# Designing an antibody Fv against a Bacteroidota SAM-dependent methyltransferase

This site on a SAM-dependent methyltransferase from Bacteroidota mixes acidic and basic side chains with exposed backbone and hydrophobic patches. An antibody must cover that surface while finding partners for the polar groups it shields from water. All structures and binding effects here come from computation, not measurement.

Target sequence: MVNDAIKLEVDITDNEFDKIYPLAIQKKSRIHWTPVKVAKIVANLLVDKAGIKVLDVGSGVGKFCIVGATLTEGIFTGIEQRKYLVDISNSLFDNYGLENARAIHANVTSIDFGFYDAFYFYNPFMENLCKSRRIDDIVTLSENHYTEYIIYVHSQLLNLPNGTKIVTYCSNGIKIPNSYKKIASYENELLDLWVKKR

Starting heavy and light variable domains: VH: EVQLVESGGGLVQPGGSLRLSCAASEFTIGNRLLSWVRQAPGKGLEWVSVIRRGDRTEYADSVKGRFTISRDNSKNTLYLQMNSLRAEDTGVYYCARLFSPDNIYWGQGTLVTVSS VL: DIQMTQSPSSLSASVGDRVTITCQASQDVRGLLNWYQQKPGKAPKLLIFDARNLHTGVPSRFSASGSGTDFTFTISSLQPEDIATYYCHQTNTYPRTFGQGTRLEIK

Co-folded model of the target and the binder:
């Protein structure tokens, strides 16, 4: 159940912003969700005109999509494998009338990247890096899905038009095709902007 | 659980006016996107109007200048004020939440008949 | 306003047939197009959103594709419960217009 009594604001702290979420979500570590500050930077980097279709891969509770849809006239689509998180996201988009945001319950390997104009990656590997140093037990299973995910994403990004923008946040393992150039970094080199060159 | 109940339809002469109401229950209309869609007898769906976040409104060309969408959050009710009615405005008027796939709800509709 | 033109206007088919309905927009809608099913006396039901995504709970015999101005909706093996009128609906630009509908009947 989302907190529909709280007014949506994006010029505030993460603690204040996160009050829109159910208490169970507020109690989770903030390292799982894109910080408001980062989301604002990413949205402004990716959306340079109205109607830019942005794909948020691994959207979680929809925080980046909420911030982006509030600040810009871009269209934000989140892909999330956990149905509960998709439901929270879509409930908040509806509650605040963010018609330019939606979340899809799907595996990334079922998504045609050609539909979208710009991309945001928040590497799930960051969760393992910040929560546990014993990645070996999870890494075996995560590496199989991670490898499939990396191969699919690389193939999809390879065939996109020149000028396509990608932002990666804490995404050490994501292989961006060589046809993309890293043109800027932010947040102590944790946030990278990539553009597909000709 | 979620209900949208339209009322205010009826028979009216060309050039007349009606005000449709749509009472919402099981959710607060707040800043939510709410629409009117109509369907003439034996015809297809026609998008009519929407009220959006911040009370911004949009209208189909066929009704622009004659119809006004509004809402009253204190009564949790959406309205459609229809002025200068024409025969072609005859149809069933639906109040609808047309948003994300999981948030699409339609009312049962209210009939408006414009006839001389 | 973007005009949405569906073809055919009506269609009769037998159970098990493959059924195809097309929708053409008067200008590019950037894939922001939904498909609805409306049964007599009922409110419309969403089947497909954003040109190709099957809504939760919709049978896999329904599919859709398309881009730009040209979109296609398919029922791979028609079932008796599929008797309905089908609408495309573009959500790219206000007014968010509907197609005129395709009435589907079973022989």
């Amino acid at each position: 159940m989302v907190n529909d009594a709280i007014k949506l604001e994006v010029d505030i702290t993460d603690n204040e912003f996160d009050k829109i979420y159910p208490l169970a979500i507020q109690k989770k570590s903030r390292i799982h969700w894109t910080p408001v500050k980062v989301a604002k930077i990413v949205a402004n980097l990716l959306v340079d005109k109205a109607g830019i279709k942005v794909l948020d891969v691994g959207s979680g509770v929809g925080k980046f999509c909420i911030v982006g849809a509030t600040l810009t006239e871009g269209i934000f689509t989140g892909i999330e494998q956990r149905k509960y998180l998709v439901d929270i996201s879509n409930s908040l988009f509806d509650n605040y009338g963010l018609e330019n945001a939606r979340a899809i319950h799907a595996n990334v390997t079922s998504i045609d990247f050609g539909f979208y104009d710009a991309f945001y990656f928040y590497n799930p590997f960051m969760e393992n890096l910040c929560k546990s140093r014993r990645i070996d037990d999870i890494v075996t299973l995560s590496e199989n899905h991670y490898t499939e995910y990396i191969i699919y994403v690389h193939s999809q990004l390879l065939n996109l038009p020149n000028g396509t923008k990608i932002v990666t946040y804490c995404s050490n393992g994501i292989k961006i095709p060589n046809s993309y150039k890293k043109i800027a970094s932010y947040e102590n080199e944790l946030l990278d902007l990539w553009v597909k060159k000709r | 659980e979620v209900q949208l109940v339209e009322s205010g339809g009826g028979l009216v002469q060309p050039g007349g006016s009606l005000r449709l109401s749509c009472a919402a229950s099981e959710f607060t209309i707040g800043n939510r996107l709410l629409s009117w869609v109509r369907q003439a007898p034996g015809k297809g769906l026609e998008w009519v109007s929407v009220i959006r976040r911040g009370d911004r409104t949009e209208y189909a060309d066929s009704v622009k200048g004659r119809f006004t969408i509004s809402r009253d959050n204190s009564k949790n009710t959406l309205y459609l004020q229809m002025n200068s009615l024409r025969a072609e405005d005859t149809g069933v008027y639906y109040c609808a939440r047309l948003f994300s796939p999981d948030n699409i709800y339609w009312g049962q509709g209210t009939l408006v008949t414009v006839s001389s | 306003d973007i005009q949405m033109t569906q073809s055919p206007s009506s269609l009769s088919a037998s159970v098990g047939d493959r059924v195809t309905i097309t929708c053409q927009a008067s200008q590019d809608v950037r894939g922001l197009l939904n498909w609805y099913q409306q049964k007599p006396g009922k409110a419309p039901k969403l089947l497909i959103f954003d040109a190709r995504n099957l809504h939760t709970g919709v049978p896999s015999r329904f599919s859709a594709s398309g881009s730009g101005t040209d979109f296609t909706f398919t029922i791979s093996s028609l079932q008796p419960e599929d008797i309905a009128t089908y609408y495309c609906h573009q959500t790219n630009t206000y007014p968010r217009t509907f197609g005129q509908g395709t009435r589907l009947e079973i022989k």

Numbering is sequential along each chain. Antibody residues are marked heavy or light, and each round starts from the best design so far.

Round 1. Arginine 52 to lysine is made in both chains. Heavy Arg52 forms a salt bridge with target Glu99, and light Arg52 with target Asp112. Predicted affinity is about the same, and neither mutation is kept. Light Lys52 holds its bridge, while heavy Lys52 only grazes Glu99, suggesting that the heavy-chain bridge is dispensable.

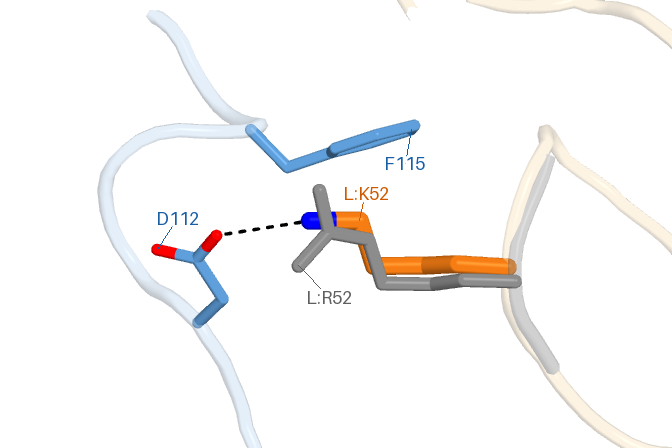
Light arginine 52 to lysine beside target Asp112 and Phe115, with the old side chain gray, the new one orange and target residues blue. Throughout, dashed lines are the polar contacts of just the one model drawn; the text goes by what most predictions agree on, which may be fewer bonds.

Round 2. Heavy arginine 53 to isoleucine is paired with light glycine 31 to valine. The arginine lies against target Tyr96, Gly97 and Leu98 and hydrogen-bonds to the Tyr96 backbone; the glycine hardly reaches target Phe115. The variant is predicted to bind far worse and is dropped. No reliable pose emerges. Isoleucine cannot make that hydrogen bond and valine may strain its loop, so either could be responsible.

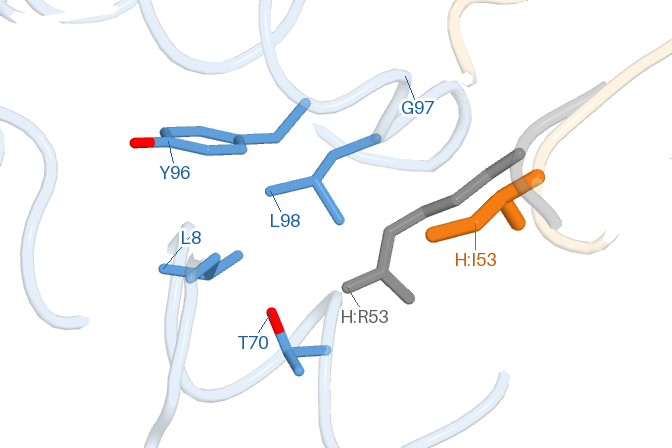
Heavy arginine 53 to isoleucine, overlaid on the earlier pose near target Tyr96, Gly97 and Leu98.

Round 3. Heavy leucine 33 to threonine changes a residue resting on target Glu99. Predicted affinity is essentially unchanged, so leucine stays. Threonine keeps the contact and adds a hydrogen bond to Glu99, which perhaps only repays the cost of stripping water from the polar groups.

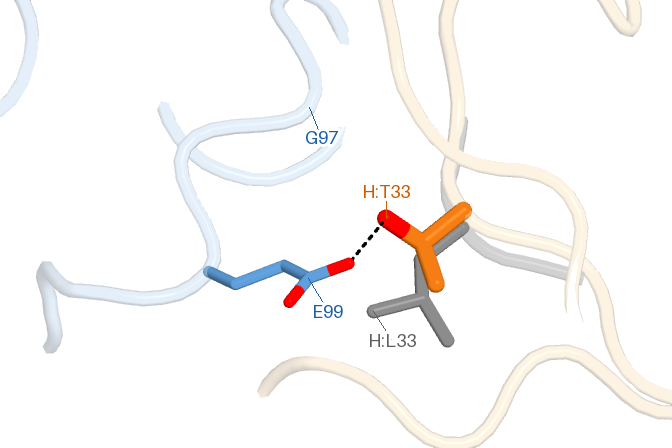
Heavy leucine 33 to threonine near target Gly97 and Glu99.

Round 4. The mutations are heavy phenylalanine 99 to leucine and light tyrosine 94 to phenylalanine. The heavy ring covers target Phe93, Asp94 and Gly97 through Glu99, and the tyrosine hydrogen-bonds to target Glu99. The pair is predicted to destabilize the complex greatly and is discarded. The pose shifts, leaving heavy Leu99 against target Asn90 and Asp94. Target Glu99 gains a salt bridge from heavy Arg56 but loses both the tyrosine hydroxyl and its bridge to light Arg96. That disruption may explain the decline, though the mutations are not tested separately.

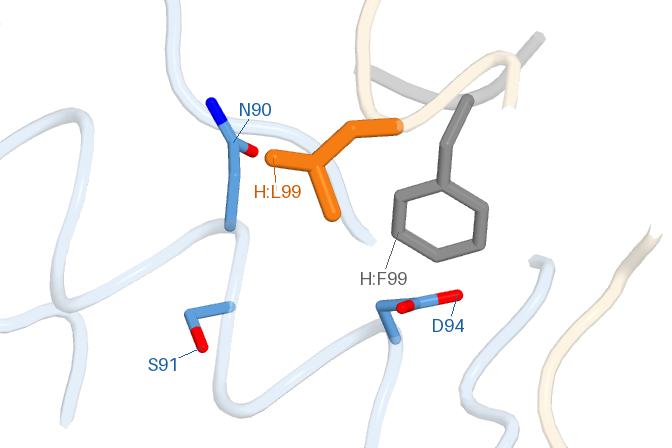
Heavy phenylalanine 99 to leucine near target Asn90, Ser91 and Asp94, with the old binder overlaid on the new pose.

Round 5. Heavy arginine 52 to tyrosine, made alone, replaces a salt-bridge partner of target Glu99. Predicted affinity decreases sharply, and arginine is retained. The complex has no dependable pose. Since lysine is tolerated with little contact, the likely problem is the bulky ring or the missing positive charge, more than the bridge itself.

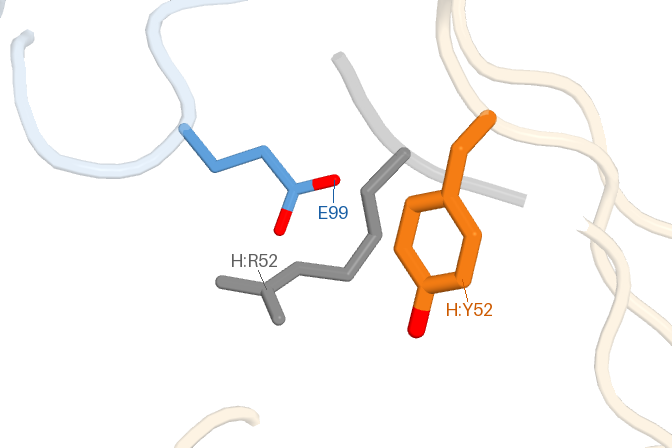
Heavy arginine 52 to tyrosine beside target Glu99.

Round 6. Heavy arginine 32 to isoleucine comes with heavy asparagine 103 to phenylalanine. Both old residues touch target Asp94, the arginine through a salt bridge, and the arginine also hydrogen-bonds to target Asn95. Predicted affinity increases, making this the best design so far. Heavy Ile32 rests on Asp94, and heavy Phe103 spreads over target Asp87, Asn90 and Ser91. Hydrogen bonds involving backbone appear between heavy Leu33 and Asp94 and between heavy Arg53 and Asn95. Together, these gains seem to outweigh the lost bridge.

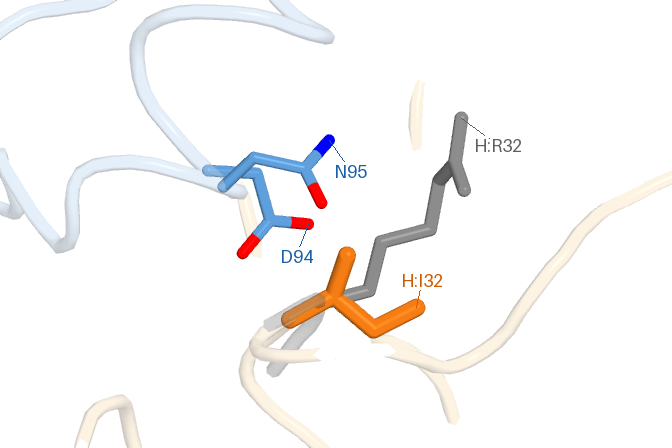
Heavy arginine 32 to isoleucine near target Asp94 and Asn95, with the old binder overlaid on the new pose.

Round 7. Heavy arginine 53 to tryptophan accompanies light arginine 30 to alanine. The heavy arginine now hydrogen-bonds to the backbone of target Asn3, Asp4 and Asn95, while the light one leans on target Gly51. The variant is far inferior by the score and is set aside. Its pose is uncertain. Arginine's reach toward exposed carbonyls may be hard to replace, but either mutation could cause the loss.

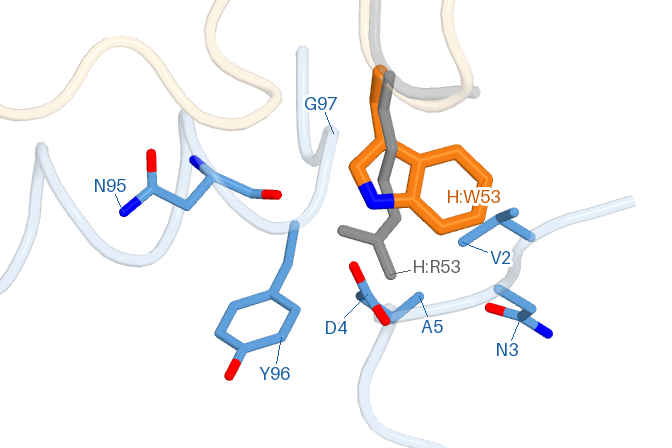
Heavy arginine 53 to tryptophan near target Asn3, Asp4, Asn95 and Tyr96.

Round 8. Heavy arginine 97 to tyrosine is combined with light arginine 30 to phenylalanine. The former arginine makes a salt bridge with target Asp94, and the latter contacts target Gly51. Predicted affinity is much lower, so both arginines remain. Heavy Tyr97 hydrogen-bonds to Asp94, light Phe30 only brushes target Lys53 and Phe115, and light Tyr94 loses its hydrogen bond to target Glu99. Neutral rings probably suit these polar surroundings less well, although their separate effects are unknown.

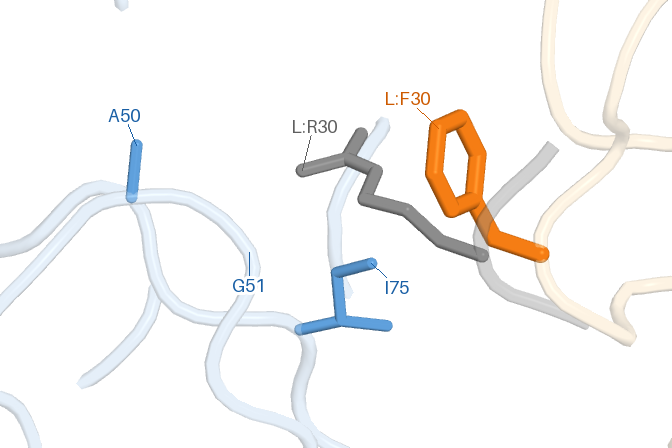
Light arginine 30 to phenylalanine near target Ala50, Gly51 and Ile75.

Round 9. Light leucine 32 to tyrosine joins light aspartate 50 to methionine. The leucine skims target Ile75, Arg102 and Phe115; the aspartate forms a salt bridge with Arg102 and contacts Phe115. This design is predicted to bind much worse and is not kept. No convincing pose is found. Methionine cannot balance the charge of Arg102, and tyrosine may crowd the interface.

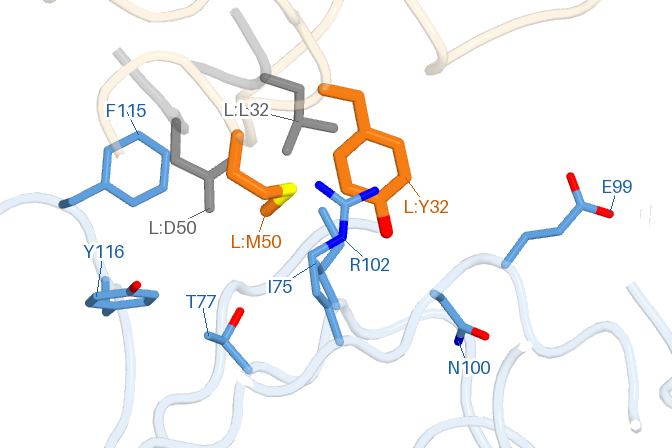
Light aspartate 50 to methionine and leucine 32 to tyrosine near target Ile75, Arg102 and Phe115.

Round 10. The mutations are heavy phenylalanine 99 to serine and light asparagine 53 to phenylalanine. The heavy ring lies on target Phe93, Asp94, Leu98 and Glu99, while the asparagine has only glancing contacts around target Ile111. The pair is predicted to stabilize the complex, and both carry forward. In a shifted pose, heavy Ser99 and Ser100 hydrogen-bond to Asp94, and heavy Asp102 bridges to target Lys83. Light Phe53 settles on target Ile104 and Ile111. Hydroxyls meeting an acid and a ring meeting hydrophobic side chains could both contribute.

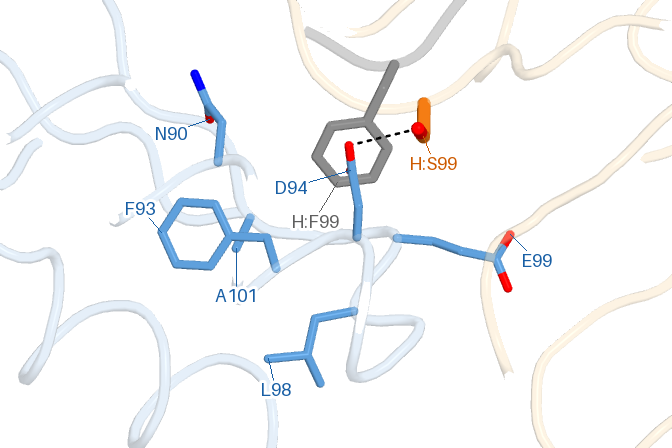
Heavy phenylalanine 99 to serine near target Phe93, Asp94, Leu98 and Glu99.

Round 11. Heavy proline 101 to arginine alters a residue touching target Asn90. Predicted affinity is higher, and this becomes the best design so far. The arginine sits near the like charge of target Arg102, which does not explain the gain. However, heavy Ser100 trades its Asn90 contact and a backbone bond to target Asp94 for hydrogen bonds to the backbone of target Glu99 and Ala101. Removing proline may free the loop to settle there.

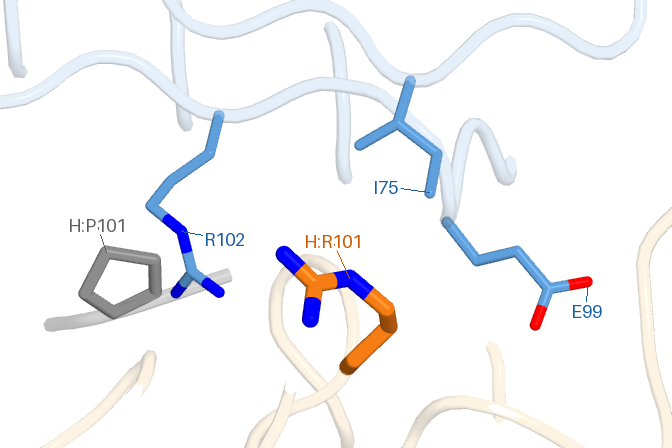
Heavy proline 101 to arginine near target Ile75, Glu99 and Arg102, with the old binder overlaid on the new pose.

Round 12. Heavy leucine 33 to isoleucine is tried with heavy leucine 98 to valine. The first leucine contacts target Gly97 and Glu99, and the second scarcely meets target Asp94. The variant is about equal by the score and is not adopted. Both replacements keep those contacts, as might be expected of similar hydrophobic side chains.

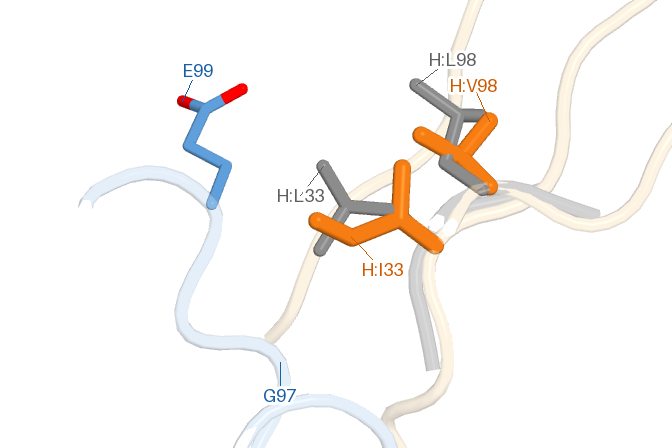
Heavy leucine 33 to isoleucine and leucine 98 to valine, with target Gly97 and Glu99.

Round 13. Heavy serine 99 to glutamate is paired with heavy arginine 101 to proline. The serine hydrogen-bonds to target Asp94, and the arginine lies near target Arg102. Predicted affinity decreases steeply, and both mutations are dropped. The glutamate hardly touches the target, the proline makes no steady contact, and heavy Ser100 loses its bonds to the target backbone. Proline probably reverses the round 11 rearrangement, while glutamate may be repelled by nearby acids.

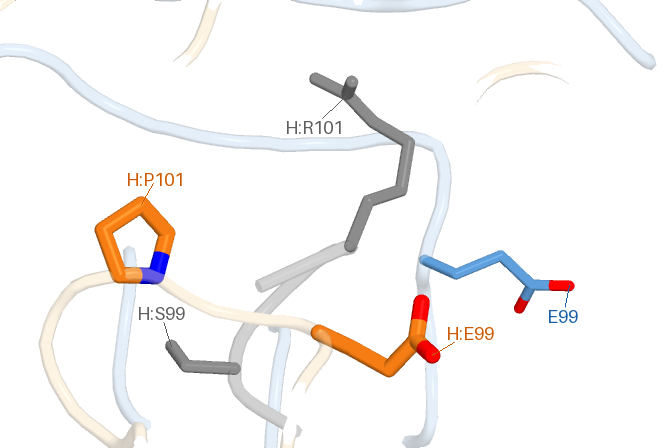
Heavy arginine 101 to proline and serine 99 to glutamate near target Glu99, with the old binder overlaid on the new pose.

Round 14. Heavy serine 99 to arginine again changes the hydrogen-bond partner of target Asp94. Predicted affinity holds roughly level, so serine stays. The arginine bridges to Asp94 and contacts target Asn90, while heavy Asn31 loses a hydrogen bond to the target Asn3 backbone. Either serine or arginine apparently satisfies this acid.

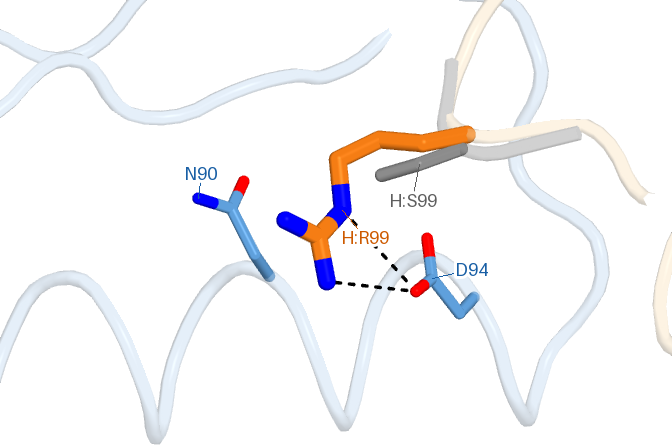
Heavy serine 99 to arginine beside target Asn90 and Asp94.

The best design overall is that of round 11, which has a confidently modelled interface and is predicted to bind far better than the start. It carries heavy Ile32, Ser99, Arg101 and Phe103, and light Phe53.

Final sequences: VH: EVQLVESGGGLVQPGGSLRLSCAASEFTIGNILLSWVRQAPGKGLEWVSVIRRGDRTEYADSVKGRFTISRDNSKNTLYLQMNSLRAEDTGVYYCARLSSRDFIYWGQGTLVTVSS VL: DIQMTQSPSSLSASVGDRVTITCQASQDVRGLLNWYQQKPGKAPKLLIFDARFLHTGVPSRFSASGSGTDFTFTISSLQPEDIATYYCHQTNTYPRTFGQGTRLEIK

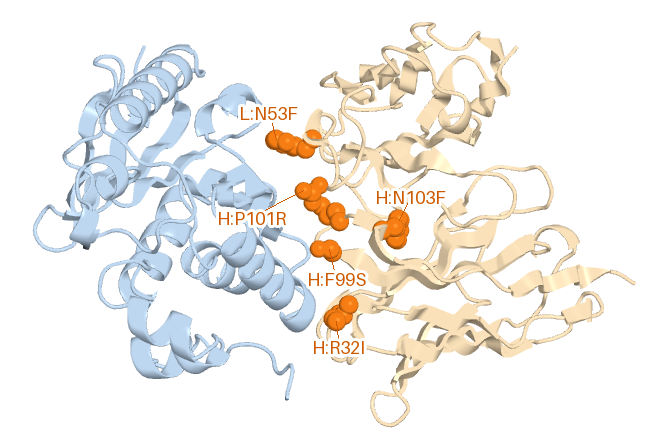
The final complex, with the target pale blue, the binder pale orange and side chains that differ from the start as orange spheres.

The predictions favor charged and hydrogen-bonding partners for the target's acids: heavy Arg52, light Arg96 and light Tyr94 for Glu99, heavy Arg97 and Ser99 for Asp94, and light Arg52 for Asp112. Target Arg102 pairs with acidic side chains, light Asp50 and heavy Asp102, while target Ile104 and Ile111 suit the aromatic rings of light Phe49 and Phe53. Exposed target backbone is met by heavy Ser100 and light Arg30, and heavy position 101 does better with arginine than proline.

The clearest mutation to avoid is tyrosine at heavy 52. Evidence from paired mutations also argues against replacing heavy Arg53, heavy Arg97, light Arg30, light Asp50 or light Tyr94 with less polar residues, and against an acid at heavy 99. A new hydrogen bond or salt bridge alone does not guarantee higher predicted affinity.